Side-chain changes in a minibinder against calmodulin-like protein 4

The target is calmodulin-like protein 4, a member of the EF-hand family. Its sequence is: MAKFLSGTQINEFKECFSLYDKKRKGKIEAKDLITVMRCLGTSPTFSEIDRHLQVHKIDKKGELDFSTFLTMMHRQIQQEDPKAEILEAMRMTDKQKKGYILASELRAKLTKLGEKLTEKEVDDLFRETNVKSNGKVHYEEFTRMVTLPPVDY

The site is largely helical, with nonpolar side chains bordered by glutamates and lysines. The binder has 86 residues and meets it mainly through the first two of its three helices. Its starting sequence is: MSPKDARILVEIFGMLALSMAEEAEKTGGDEDDLAVIERLLKIARILKREFKDASPSVRRRIRRFERFLEELEAKVEAQYARRRRQ

In silico complex, binder last:
């Protein structure tokens, strides 16, 4: 399935692409690529857009046709994995490369900041993610446990 | 992933981003900070798409997170550009 796009997907992509084909010449500007891709249900970063353009040798001020856009969309869809993206983001935000936060600190933040969790909600979360109240929360393990599919009872 | 799990991720990432923002104000930021922010923005957009049907509270929290990151990106980008100035 990841090897090709359905006819329905191609039609949806063509319709959105056409909204940005301002001169009706079958091309869109490279600067609009990120917007079109995000409209069609992907979440590219600017760095990922730059890589798409680089691979196809398209200048940032250039244009691309629908065939090239389809190739870029197909690759973007294939490489997007929400669980993997969350795990990588966790690794990147750990600038000190400690790999952990203290469970007591996490509880304090979760109960005091933002839309505060109750102590019971934190207790349930720690149980579900196998976190000891007096221990360390290892970012990668915690993120994996939180991103597991829900059990359907 | 549940809406509760998404909210927890947003709070954790928000906490980490705030810590990075404080350090960037002191140091002027760099390309590594921008790469982190770019990745977090991708996460915010993924969560916004995945939870488009969640409660208003969850959706609002995700949008606030995205907006915070956009503001942080602009700030760090300006600080980084200033440091490279001759």
């Amino acid at each position: 399935m990841a090897k090709f796009l359905s006819g329905t997907q191609i039609n949806e992509f063509k319709e959105c692409f056409s909204l940005y084909d301002k001169k009706r010449k079958g091309k869109i500007e490279a600067k609009d690529l990120i917007t079109v891709m995000r409209c069609l249900g992907t979440s590219p970063t600017f760095s990922e857009i730059d890589r798409h353009l680089q691979v196809h040798k398209i200048d940032k001020k250039g244009e691309l046709d629908f065939s090239t856009f389809l190739t870029m969309m197909h690759r973007q869809i294939q490489q997007e994995d929400p669980k993997a993206e969350i795990l990588e983001a966790m690794r990147m935000t750990d600038k000190q490369k400690k790999g952990y936060i203290l469970a007591s600190e996490l509880r304090a933040k979760l109960t005091k900041l933002g839309e505060k969790l109750t102590e019971k909600e934190v207790d349930d979360l720690f149980r579900e993610t196998n976190v000891k109240s007096n221990g360390k929360v290892h970012y990668e393990e915690f993120t994996r446990m939180v991103t597991l599919p829900p059990v359907d009872y | 992933m549940s809406p509760k799990d998404a909210r927890i991720l947003v709070e954790i990432f928000g906490m980490l981003a705030l810590s990075m923002a404080e350090e960037a104000e002191k140091t002027g930021g760099d390309e590594d900070d921008l790469a982190v922010i770019e990745r977090l923005l991708k996460i915010a957009r993924i969560l916004k798409r995945e939870f488009k049907d969640a409660s208003p509270s969850v959706r609002r929290r995700i949008r606030r997170f995205e907006r915070f990151l956009e503001e942080l990106e602009a700030k760090v980008e300006a600080q980084y550009a200033r440091r490279r100035r001759q």

All structures and binding outcomes here are computed, and none has been confirmed by measurement. Each mutant is made from and compared with the template, the best design so far.

The binding prediction for R7K with S57H is no change. In helix 1, R7 hydrogen-bonds to the backbone of target E115, which S57 in helix 3 only grazes. Neither replacement holds a contact, but binder R61 gains a salt bridge to E115 that may compensate. The template stays.

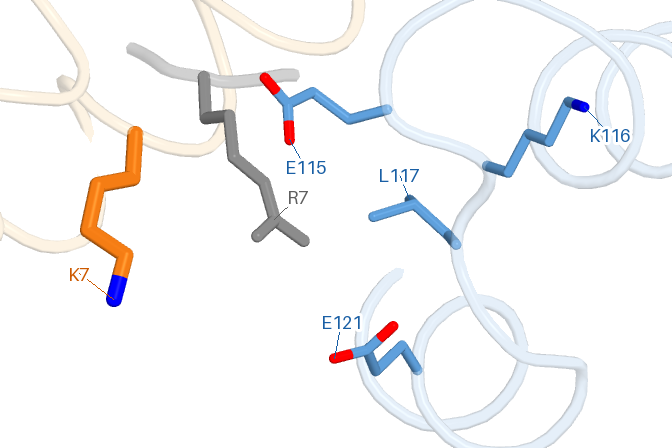
R7K near target E115 and L117, with the old side chain gray, the new one orange and target residues blue. In every panel, a dashed line is a polar contact in that particular model; the text goes by what most predictions agree on, which may be fewer bonds.

If we introduce L40D and K42S, we expect looser binding, so neither is kept. In helix 2, L40 rests against target T93, while K42 forms salt bridges with target E48 and E85. The mutant has no reliable pose. Burying a carboxylate and removing a positive charge from an acidic patch could each be costly.

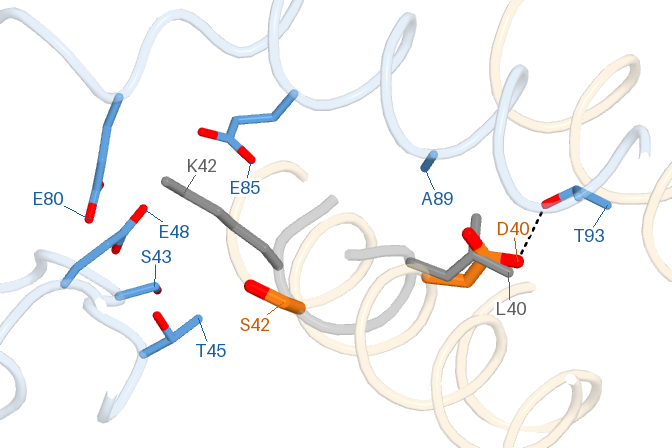
L40D and K42S with target E48, E85, A89 and T93.

The binder is altered by F13H and D33T. Its predicted grip is thereby loosened, and both are dropped. F13 in helix 1 lies against target I86, A89 and M90, and D33 in helix 2 pairs with target K95. The mutant cannot be placed with confidence, and this pair alone does not separate the causes.

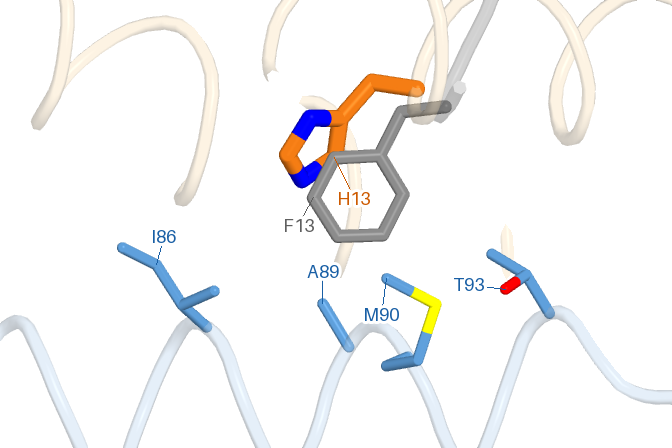
F13H laid onto the template's pose, beside target I86, A89 and M90.

The computed call for R49Q is no change, and the template stands. R49 in helix 2 hydrogen-bonds to target S43 and the G41 backbone and pairs with target E80. Glutamine merely brushes G41, so these polar links appear dispensable.

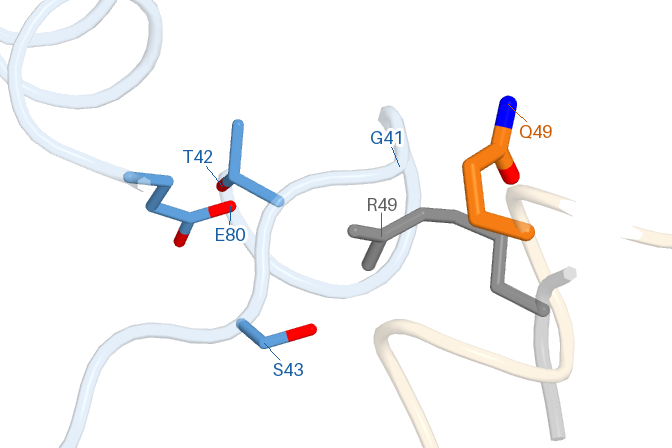
R49Q with target G41, S43 and E80.

If we introduce F13H alone, we see looser predicted binding, so F13 stays. Again no reliable pose emerges, showing that histidine is enough to do harm without D33T. Its polar ring probably suits the nonpolar target residues I86, A89 and M90 poorly.

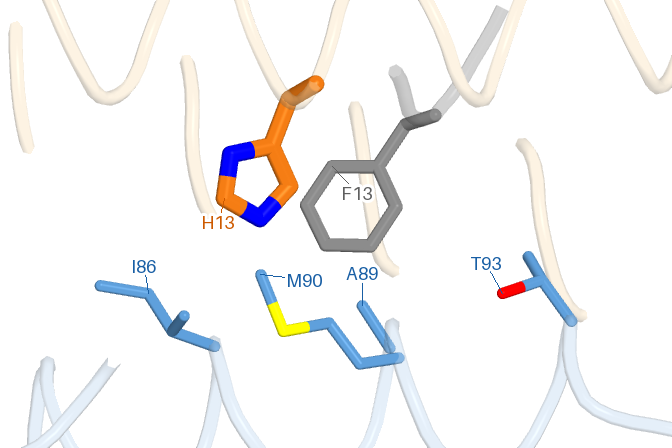
F13H with target I86, A89, M90 and T93.

Altering the binder by K42H and R49D loosens its modelled grip, and the pair is set aside. The pose is uncertain, but charge offers an explanation. Mostly neutral histidine is a poor substitute for lysine beside target E48 and E85, and aspartate may repel target E80.

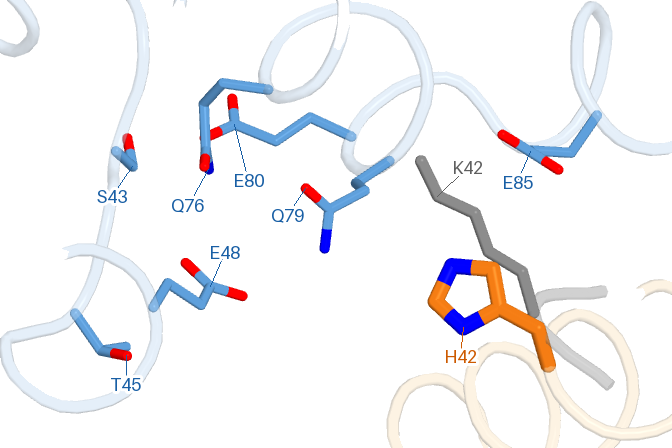
K42H with target S43, E48, E80 and E85.

The prediction for F13A with T27D is no change, and neither is adopted. Position 27 in helix 1 makes no lasting contact either way. Alanine gives up the ring's packing, while binder L9, E11 and L16 gain contacts with target T147, L117 and A89, respectively. This resettling may offset the loss.

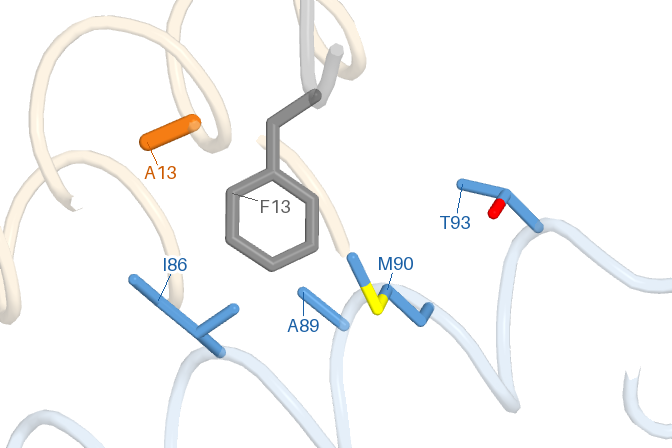
F13A with target I86, A89 and M90.

If we introduce E38W, we expect steady binding, and the template is unchanged. Binder E38 in helix 2 touches target T45 and hydrogen-bonds to target F46 and S47. Tryptophan only skims T45. The lost bonds seem worth little, perhaps because water can replace them.

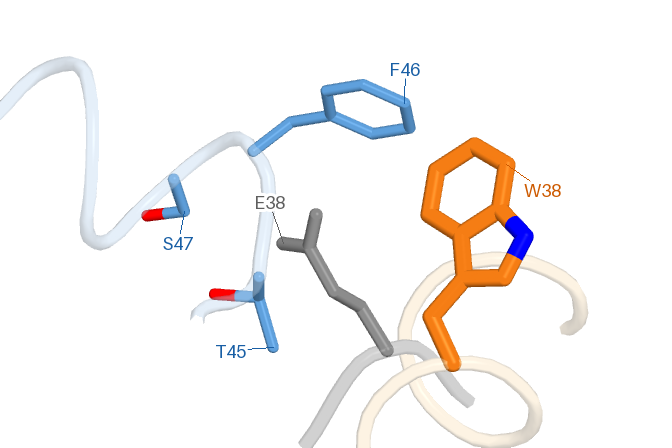
E38W with target T45, F46 and S47.

The binder is altered by F13I and E38H. Its predicted grip stays as it was, and so does the template. Isoleucine retains only target I86 among the ring's partners, and histidine holds no contact. New interactions, including binder R61 with target E115, may make up the difference.

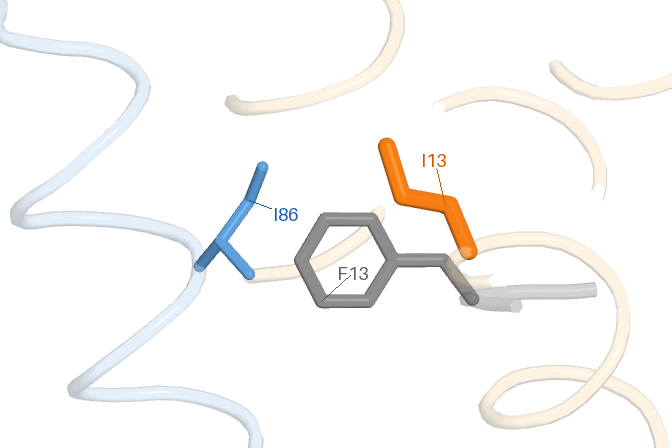
F13I beside target I86, with the old binder laid onto the new pose.

The computed call for L40K with I43R is a loss, and both are discarded. L40 meets target T93, and I43, a helical turn away, meets target E85, I86 and A89. No dependable pose results, plausibly because long, charged side chains must shed water to occupy this close-packed face.

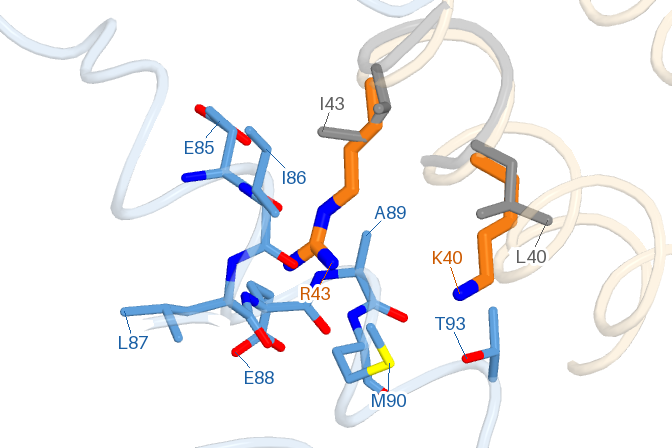
L40K and I43R laid onto the template's pose, near target E85, I86, A89 and T93.

If we introduce D5M and R39Q, we expect tighter binding. In helix 1, D5 touches only target V146, whereas methionine also reaches L125 and E128. In helix 2, glutamine trades arginine's salt bridge with target E85 for hydrogen bonds to its side chain and backbone, and adds packing against target E88. Either the added nonpolar surface or the new hydrogen bonds could be responsible. This mutant becomes the template.

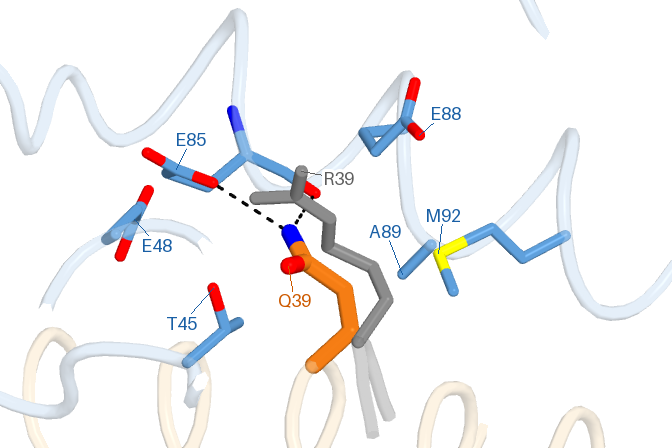
R39Q with target E85, E88, A89 and M92.

Altering the binder by I43Y greatly loosens its predicted grip, so isoleucine stays. I43 fits against target E85 and I86, and the mutant cannot be placed reliably. Tyrosine's large ring and hydroxyl probably find no room there.

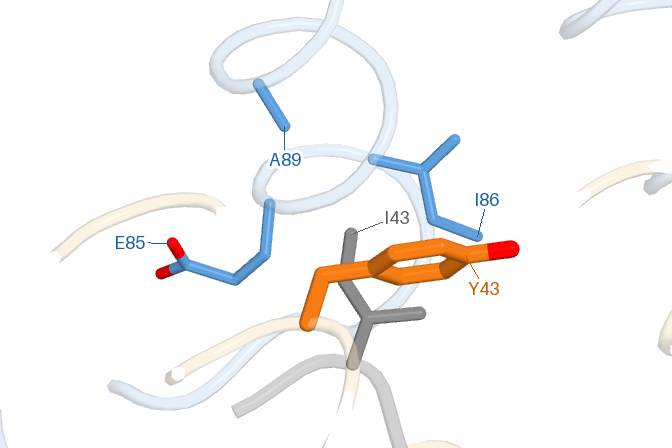
I43Y with target E85, I86 and A89.

The prediction for F13V is a loss, and it is not kept. Valine leaves target I86, A89 and M90 without steady contact from this position, and binder M5 loses target L125 and E128. Size alone cannot explain the result, since alanine is tolerated, although in a double mutant of the earlier template.

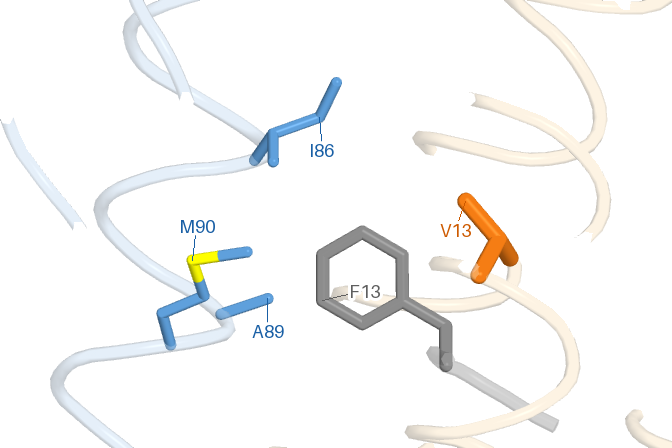
F13V with target I86, A89 and M90.

If we introduce L9P and R49P, we expect far looser binding, and neither goes forward. Position 9 in helix 1 exchanges target I86 and V146 for L148, while position 49 loses its contacts. Proline lacks a backbone amide hydrogen and may distort both helices. Given the tolerance of R49Q, losing arginine's contacts is unlikely to be the main cause.

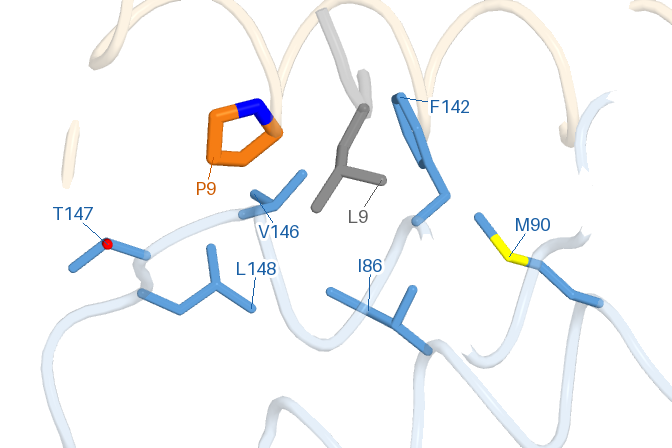
L9P with target I86, V146 and L148.

The binder is altered by V36L and E38L. Its modelled grip holds steady, and the template remains. In helix 2, L36 adds target T93 to valine's contact with M92, while L38 loses touch with target F46. The effects may be small, or they may cancel.

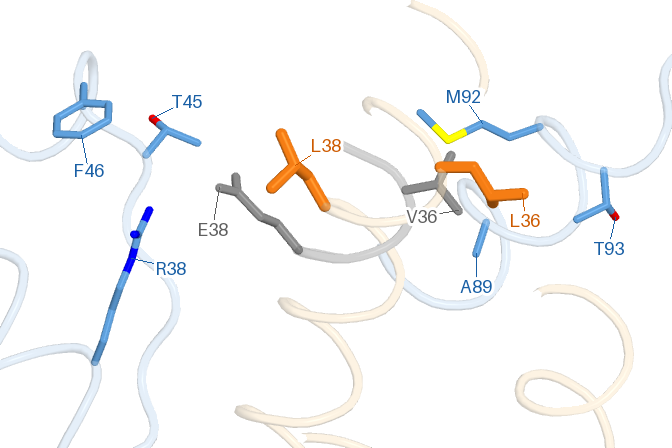
V36L and E38L with target F46, M92 and T93.

The computed call for M15A is a gain. M15 in helix 1 rests on target K109, yet the smaller alanine touches both K109 and L110. Binder I8 also gains target T129, and binder M1 forms a backbone hydrogen bond with target L148. A short, helix-favoring side chain may let the helix sit closer. M15A joins the template.

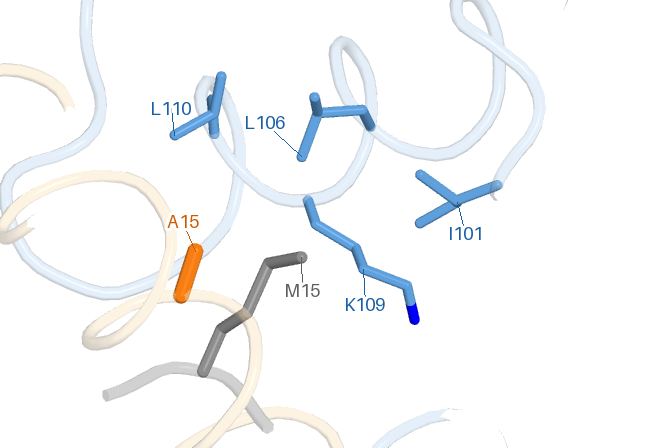
M15A with target L106, K109 and L110.

If we introduce D33A and V36F, we expect tighter binding. Alanine gives up the salt bridge to target K95, but phenylalanine spans target A89, M92 and T93, where valine meets only M92. The broader packing plausibly outweighs the lost charge pair. Both changes enter the template.

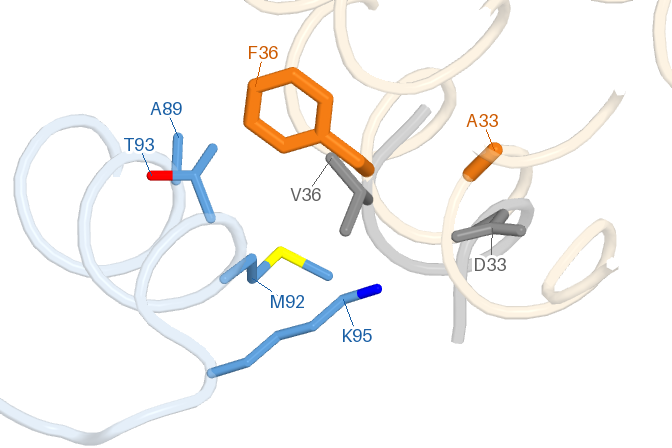
D33A and V36F with target A89, M92, T93 and K95.

Altering the binder by I8Q and F36V loosens its predicted grip, so the template is retained. In helix 1, Q8 keeps target L125 and hydrogen-bonds to target E128, but loses T129. Valine retreats to target M92 alone. Both changes reduce nonpolar packing, and either could account for the loss.

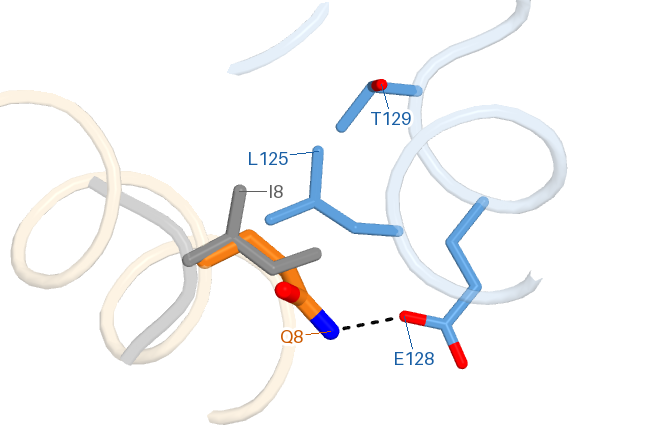
I8Q with target L125, E128 and T129.

The best design carries D5M, M15A, D33A, V36F and R39Q, and is predicted to bind far better than the start. Its sequence is: MSPKMARILVEIFGALALSMAEEAEKTGGDEDALAFIEQLLKIARILKREFKDASPSVRRRIRRFERFLEELEAKVEAQYARRRRQ

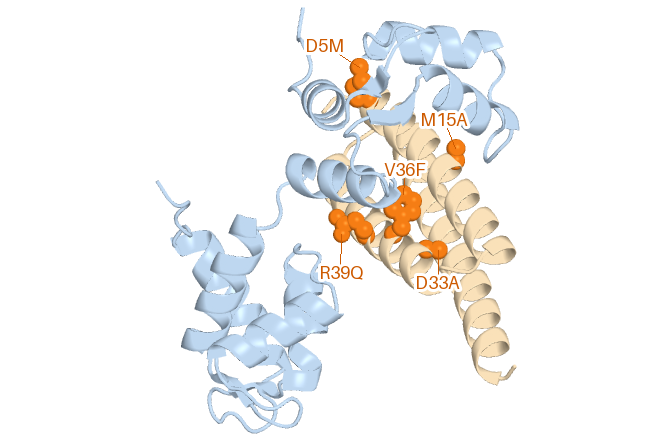
The final complex, with the target pale blue, the binder pale orange and side chains that differ from the start as orange spheres.

For this target, the predictions favor a largely nonpolar face spread over two helices. On helix 1, binder M5, I8, L9 and I12 cover target I86, L125, F142 and V146, and F13 lies on target I86, A89 and M90. Position 15 does better with alanine than methionine, the only gain traced to a single change. On helix 2, the favored combination is an aromatic ring at 36, glutamine at 39 beside target E85, aliphatic residues at 40 and 43, and lysine at 42 facing target E48 and E85, though most of this evidence comes from paired changes.

The polar contacts of binder positions 7, 33, 38 and 49 appear expendable. The predictions argue against histidine or valine at 13 and tyrosine at 43. From paired changes, they also caution against charge at 40 or 43, loss of the positive charge at 42, and proline within the contacting helices.